The target was a DUF4388 domain-containing protein from an Acidobacteriota bacterium.

Target sequence: MIFNTTRDKSPQKIRTDVTFAGNLAYVSIFDAVQTIENSRMTGLLIVRSKLHLASVSFNEGTIVDAEANSHNGIKAFREIIEVNSGTFKFTNSETEFAVVISITSNMNFLFDVLTELDNERAKKQGLRNLKDEDF

Starting minibinder sequence: EELNPAELRQLKSRARFQLRFVKQNVRDPEKRARYARRIEAALARLNSEDVTQEDLETARREFRKLLRRVKRVQKREAAAAQ

In silico complex, binder last:
């Protein structure tokens, strides 16, 4: 939860500024990550869909953590990258996040995640075909 | 076979990512061009007005194949640079 700038004693000290936002039907998570990386942003990419409220943490453009549905780290990111509807927004943070996903290249990380997801899809198709052999 | 519009859009986004990855990470110009052309051809098929769910599955298999090939080439190129 981002602190709300409700009208209280020191609203100017709490920053919830949205740097950029998009609709996932037109602008993908891949594009958002590229934008954050290119500008070396530190902050939180918040993804809101019908079934998910999720986030990806960045330190100087590099993915360092993710959270979704009580999962964190790589498992959460794998869920987030498959989200294809809803919105996202990115909010800057003055403080860096703890490194849970330890990588040096977002592009290679995304590439590896896609590889794993493809392998899982192929395995499910193979297992299903074997179990459905009847007359 | 019912076409899933959300799946189609996500697959197109994946294709654009893989195309960018190839352009940035494959040093051999002939392989870079070949892989880019194959991704572009599959993406063009996905953009056609008569796209079918079978076309999506064909494209997904192509993108998986290309992803594995690009990974192998990248490893070879990294090893050759040492």
């Amino acid at each position: 939860m981002i602190f709300n700038t409700t009208r209280d004693k020191s609203p100017q000290k709490i920053r919830t500024d949205v740097t950029f936002a998009g609709n996932l039907a037109y602008v993908s998570i891949f594009d958002a990550v590229q934008t954050i990386e290119n500008s070396r942003m530190t902050g939180l990419l918040i993804v809101r869909s019908k079934l998910h409220l999720a986030s990806v943490s960045f330190n100087e453009g590099t993915i360092v953590d993710a959270e979704a549905n009580s999962h964190n780290g790589i498992k959460a990111f794998r869920e987030i990258i498959e989200v294809n509807s809803g919105t996202f927004k990115f909010t800057n943070s003055e403080t860096e996040f703890a490194v849970v996903i330890s990588i040096t290249s977002n592009m290679n990380f995304l590439f590896d995640v896609l590889t794993e997801l493809d392998n899982e899809r192929a395995k499910k198709q193979g297992l299903r075909n074997l179990k459905d052999e009847d007359f | 076979e019912e076409l899933n519009p959300a799946e189609l859009r996500q697959l197109k986004s994946r294709a654009r990512f893989q195309l960018r990855f190839v352009k940035q990470n494959v040093r051999d110009p002939e392989k870079r061009a070949r892989y880019a052309r194959r991704i572009e051809a599959a993406l063009a098929r996905l953009n056609s007005e008569d796209v079918t769910q079978e076309d999506l599955e064909t494209a997904r298999r192509e993108f998986r194949k290309l992803l594995r090939r690009v990974k192998r080439v990248q490893k070879r190129e990294a090893a050759a640079a040492q």

All structures and binding effects described here were predicted by computation, and none was measured.

## Mutant 1: E7→D

The mutation E7→D shortened an acidic side chain in the binder's helix 1 that only grazed the target's N84 and R121. Predicted binding was essentially unchanged from the starting design, which remained the parent sequence, the best so far and the basis for the next mutant. D7 hydrogen-bonded to N84, while the binder's E57 lost a salt bridge to R121. These small changes may have offset each other.

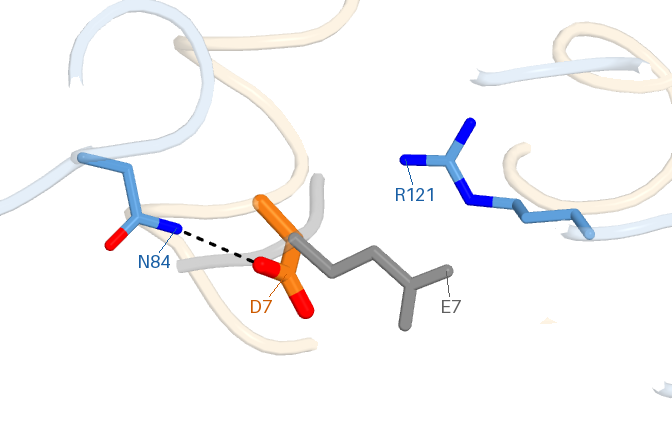
E7→D beside the target's N84 and R121, with the old side chain in gray, the new one in orange and target residues in blue. Dashes in these pictures mark polar contacts in a single prediction; only those that persist from model to model count as bonds in the text.

## Mutant 2: Q10→H

In helix 1, Q10 hydrogen-bonded to the backbone of the target's I81 and E82 and lay against E82 and N84. Q10→H gave a predicted gain, and this mutant became the parent sequence. H10 kept the packing and the bond to I81, though not the bond to E82. A rigid ring may suit this site, where a target helix ends in a loop, better than a flexible amide does.

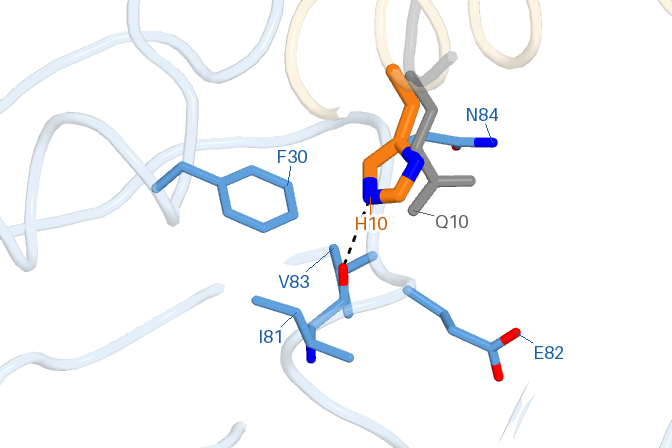
Q10→H among the target's F30, I81, E82, V83 and N84.

## Mutant 3: R68→K

R68, in helix 3, made only glancing contact with the target's N119. R68→K was predicted to be harmless but no improvement, and was not retained. K68 merely brushed N119 and L130, so exchanging one positive side chain for another probably mattered little at this edge.

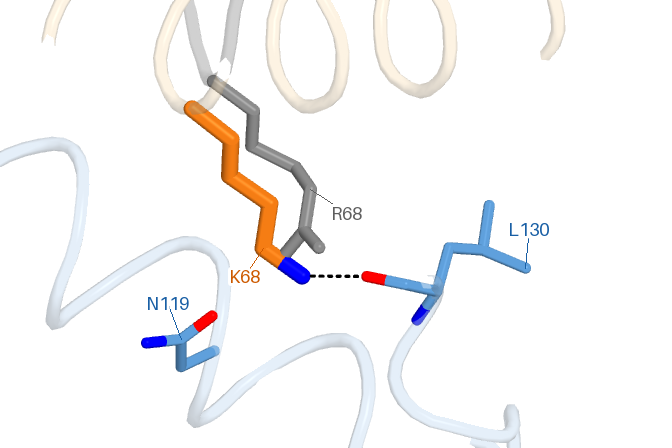
R68→K near the target's N119 and L130.

## Mutant 4: H10→Q, R14→F and F21→Y

This mutant combined H10→Q, R14→F and F21→Y in helix 1. In the parent sequence, H10 bonded to the target's I81 backbone, R14 lay against F30 and L114 and formed a salt bridge with D118, and F21 rested on M107, N108 and F111.

The result was a large predicted loss, and the mutant was discarded. Q10 touched only N84 and F14 only L114, whereas Y21 kept the contacts of F21. Reversing the earlier gain and removing the charge at position 14 were both plausible causes, but their shares could not be separated.

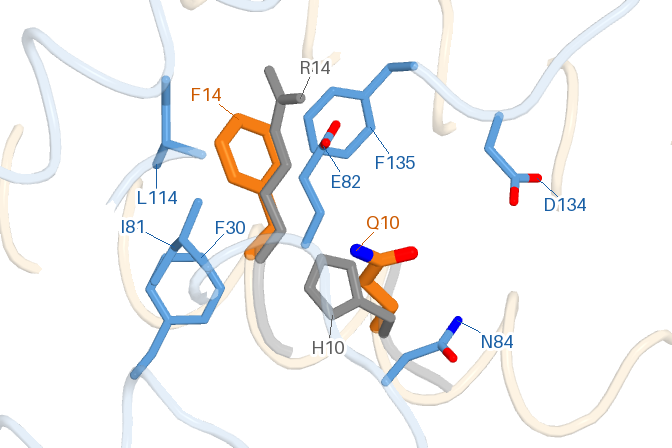
H10→Q and R14→F, with target residues including F30, I81, E82, N84 and L114.

## Mutant 5: A6→N, R14→K and Q18→Y

A6→N, R14→K and Q18→Y were introduced together in helix 1. A6 touched the target's N84, R14 contacted F30, L114 and D118, and Q18 had no persistent partner.

The modelled interface improved, and all three mutations passed into the parent sequence. N6 still touched N84, and K14 preserved both the packing and the salt bridge of arginine. Y18 reached the target's F111 and L114 and hydrogen-bonded to D118. Elsewhere, the binder's E7 and E57 formed salt bridges with R121, and its S13 met F30. Tyrosine suits a hydrophobic surface bordered by an acid, but the gain could not be assigned to any one mutation.

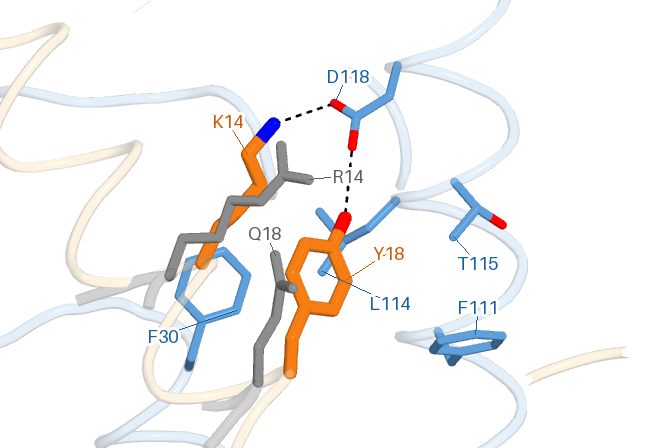
R14→K and Q18→Y facing the target's F30, F111, L114, T115 and D118.

## Mutant 6: F17→L

F17, in helix 1, sat on a hydrophobic patch formed by the target's M107, L110, F111 and L114. The F17→L mutant was expected to be a weaker binder and was rejected. L17 still met M107, L110 and L114 and also touched F30, but it lost F111. Being hydrophobic was apparently not enough here: the broad aromatic ring probably covered the patch more fully.

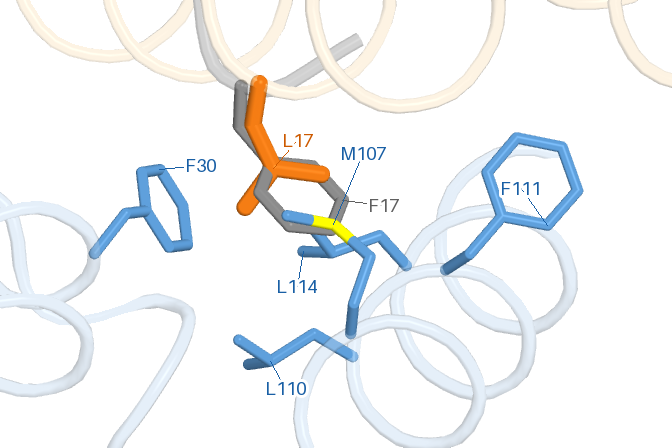
F17→L against the target's F30, M107, L110, F111 and L114.

## Mutant 7: R69→E

R69→E reversed the charge of a helix 3 residue that only skimmed the target's D132. The mutation was predicted to be neutral, so the parent sequence stood. E69 had no lasting contact with the target, suggesting that the attraction between R69 and D132 had contributed little.

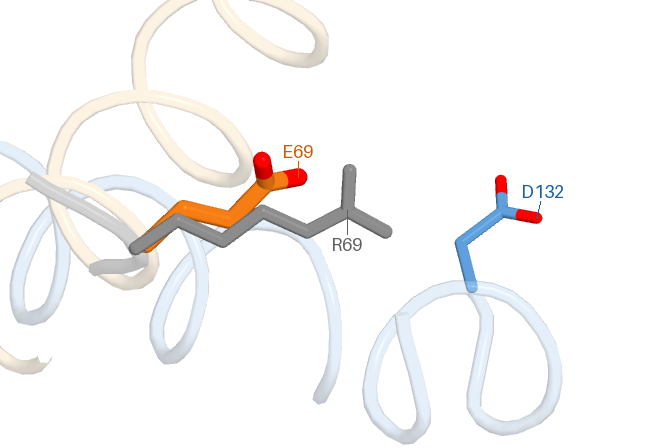
R69→E near the target's D132.

## Mutant 8: R9→P

From helix 1, R9 hydrogen-bonded to the backbone of the target's loop residues L24, A25 and N84, and leaned on A25. R9→P was expected to hurt and was dropped. P9 hardly reached A25, and the binder's H10 lost its bond to I81. New hydrogen bonds from the binder's N6 and S13 apparently did not compensate. Proline cannot donate hydrogen bonds and tends to distort helices, and either property could have explained the loss.

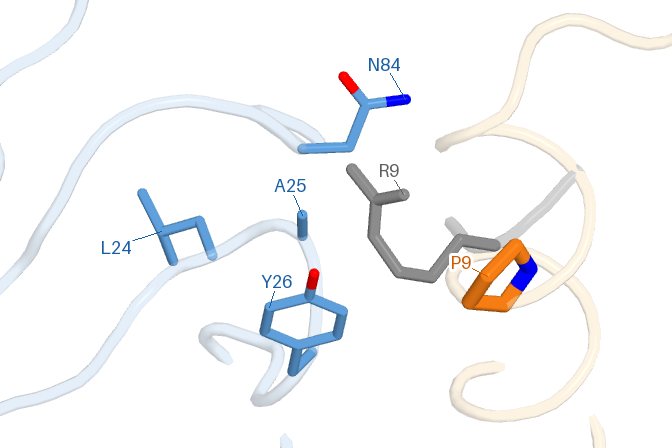
R9→P beside the target's L24, A25, Y26 and N84.

## Mutant 9: K14→Y, N25→K and R68→A

Here K14→Y and N25→K in helix 1 accompanied R68→A in helix 3. K14 packed against the target's F30 and L114 and paired with D118. N25 grazed M107 and N108, and R68 grazed D132.

The modelled interface deteriorated, and none of the mutations was kept. Y14 retained the packing but not the salt bridge, K25 remained marginal, and A68 made no sustained contact. The binder's H10 and Y18 also lost their hydrogen bonds to I81 and D118. As in mutant 4, the binder's R64 took over the pairing with D118 without rescuing the design. This hinted that the positive charge belonged at position 14, although neither mutant isolated it.

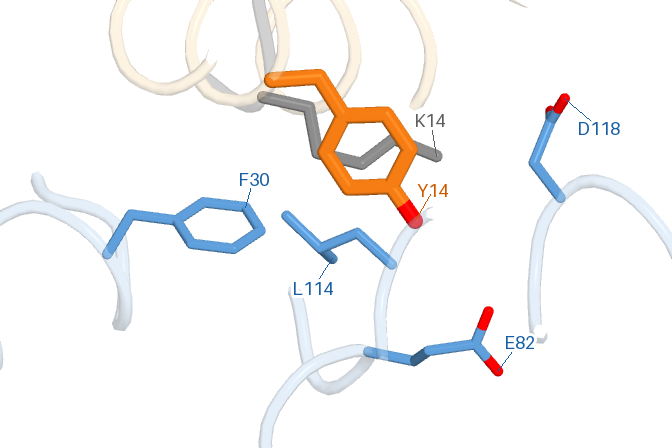
K14→Y among the target's F30, E82, L114 and D118.

## Mutant 10: K14→Y, F21→K and R64→D

K14→Y was next combined with F21→K and, in helix 3, R64→D. K14 paired with the target's D118, F21 covered M107, N108 and F111, and R64 lay along D118 and A122.

The mutations were predicted to be very harmful, and the parent sequence was retained. No reliable bound arrangement emerged, so new contacts could not be described. Replacing both positive residues near D118, one with an acid, while putting a charge against a hydrophobic surface was a likely explanation.

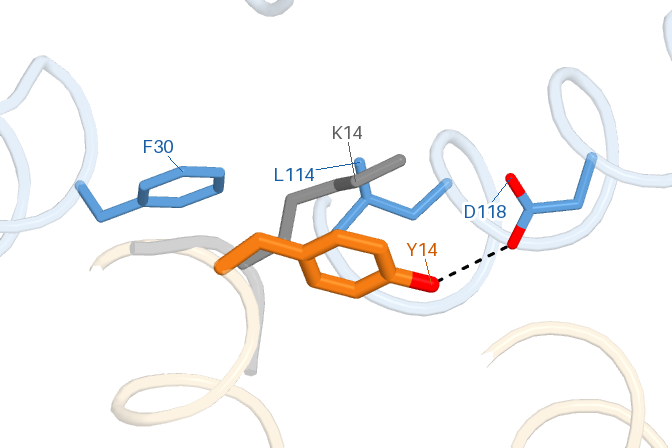
K14→Y with the target's F30, L114 and D118.

## Mutant 11: L67→M

L67 packed from helix 3 against the target's F111 and T115. L67→M was predicted to be helpful and entered the parent sequence. M67 touched the same residues, and the binder's Y18 now reached T115. The binder's K71 exchanged its salt bridge to D112 for a hydrogen bond to T115. The longer, unbranched methionine may have let these side chains settle more closely, although the contacts gave no clear explanation.

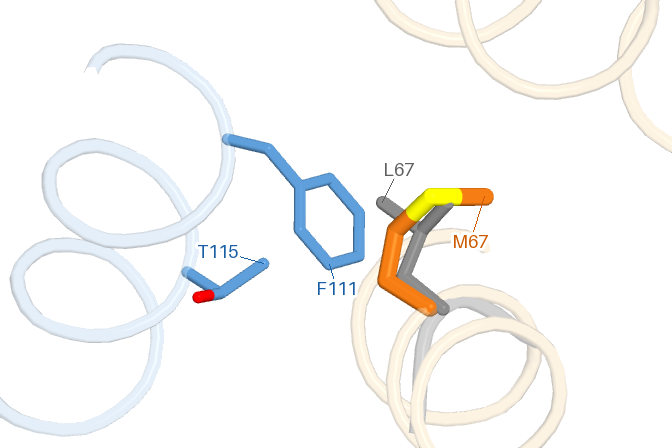
L67→M against the target's F111 and T115.

## Mutant 12: H10→Y

By this stage, H10 touched the target's F30, E82 and N84 and bonded to the I81 backbone. H10→Y brought neither a predicted gain nor a loss, and histidine stayed. Y10 preserved these interactions and added packing against I81, while the binder's F17 lost touch with F30. The site seemed to accept either ring bearing a hydrogen-bond donor.

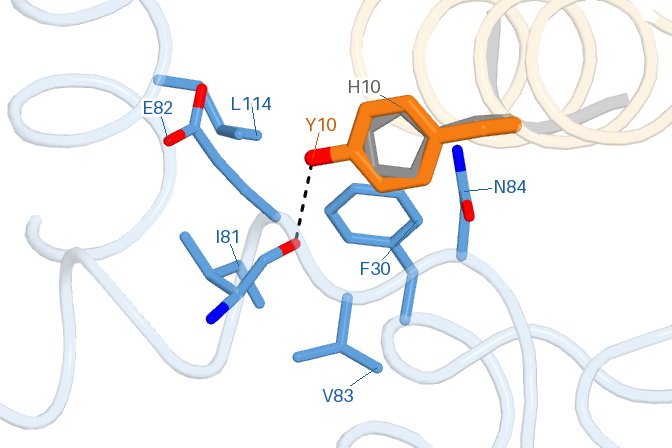
H10→Y with the target's F30, I81, E82, V83, N84 and L114.

## Mutant 13: E57→D

In helix 3, E57 now hydrogen-bonded to the target's Q125. E57→D was expected to make little difference and was not adopted. The shorter D57 had no regular partner, so this peripheral bond was probably dispensable.

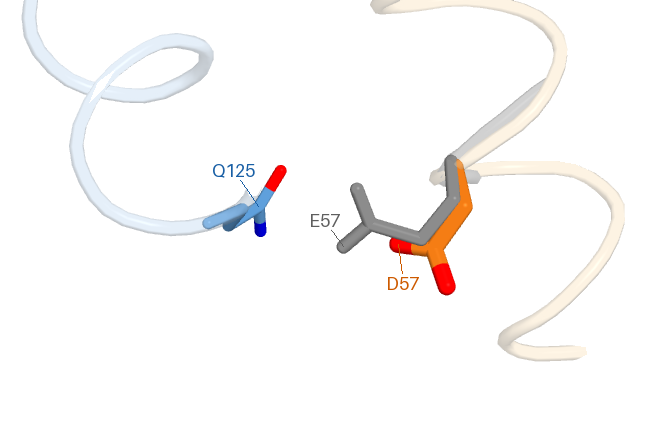
E57→D near the target's Q125.

## Mutant 14: F17→N, F21→S and E57→F

This mutant carried F17→N, F21→S and E57→F. F17 contacted the target's F30, M107, L110, F111 and L114, F21 contacted M107, N108 and F111, and E57 bonded to Q125.

It was expected to be a much weaker binder and was set aside. The model could not place it on the target with confidence. Small polar residues at 17 and 21 probably removed the hydrophobic center of the interface, in keeping with mutant 6, though a contribution from E57→F could not be excluded.

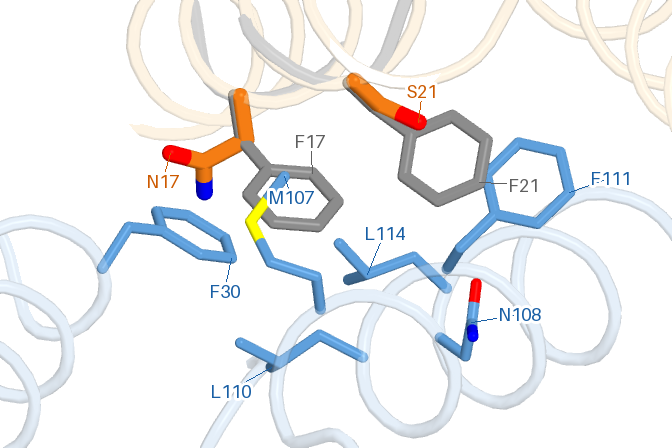
F17→N and F21→S, laid onto the parent's pose, with the target's F30, M107, N108, L110, F111 and L114.

## Mutant 15: Y18→V

In helix 1, Y18 lay across the target's F111, L114 and T115 and hydrogen-bonded to D118. Y18→V left predicted binding about level, and tyrosine was kept. V18 only brushed F111, but the binder's M67 shifted from T115 to L114, and its K71 regained the salt bridge to D112. These neighbors may have compensated. Despite its extensive contacts, Y18 appeared inessential in this background, a further reason not to credit it alone for mutant 5.

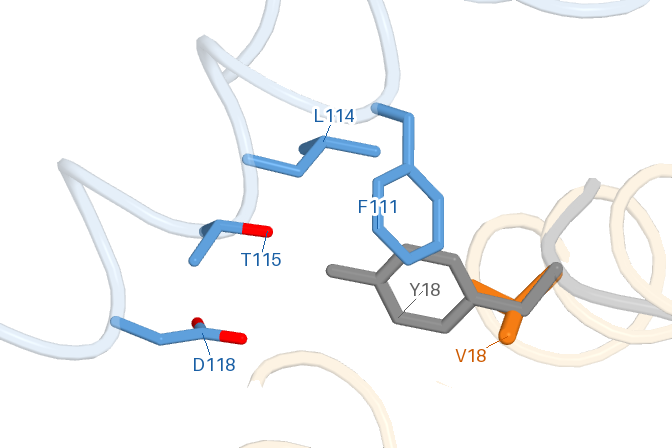
Y18→V facing the target's F111, L114, T115 and D118.

## Mutant 16: N47→S, T58→A and K65→L

N47→S in helix 2 was combined with T58→A and K65→L in helix 3, all at positions without stable target contacts. The modelled interface was about as good as before, and the parent sequence was unchanged. The new residues also stayed clear of the target, which probably explained the lack of effect.

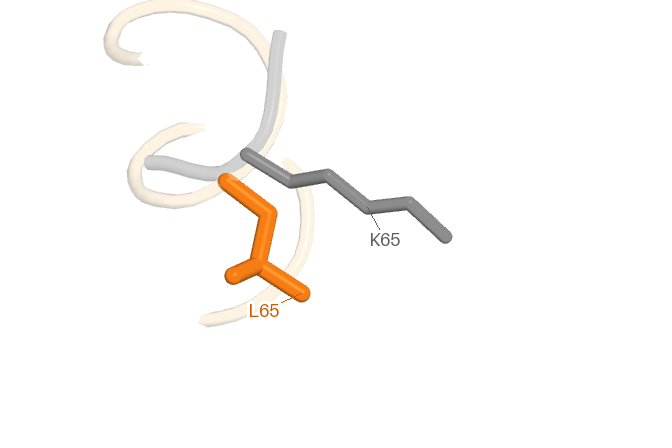
K65→L, with no target residue near enough to be drawn.

## What the predictions favored

The best design overall was mutant 11, carrying A6→N, Q10→H, R14→K, Q18→Y and L67→M. It was expected to be a much stronger binder than the starting design, and its interface was modelled with confidence.

Final sequence: EELNPNELRHLKSKARFYLRFVKQNVRDPEKRARYARRIEAALARLNSEDVTQEDLETARREFRKLMRRVKRVQKREAAAAQ

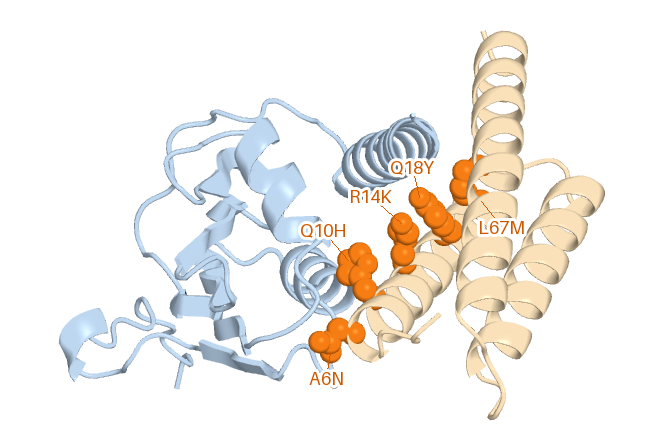
The final complex, with the target in pale blue, the binder in pale orange and side chains that differ from the start as orange spheres.

The predictions favored a hydrophobic center facing the target's F30, M107, L110, F111 and L114. In the binder, phenylalanine was preferred to leucine at 17, and methionine to leucine at 67. F21 extended this surface, although it was never changed alone.

Around that center, the favored binder had arginine at 9 to reach the target's loop backbone, and histidine or tyrosine at 10 to bond to the I81 backbone. Lysine or arginine at 14 combined packing on F30 and L114 with a salt bridge to D118. Position 18 accepted tyrosine or valine, and the single mutations at 7, 57, 68 and 69 made little predicted difference.

The predictions argued against proline at 9 and leucine at 17. On the less direct evidence of combined mutations, they also disfavored aromatic residues at 14, small polar or charged residues at 17 and 21, and an acid at 64 beside the target's D118.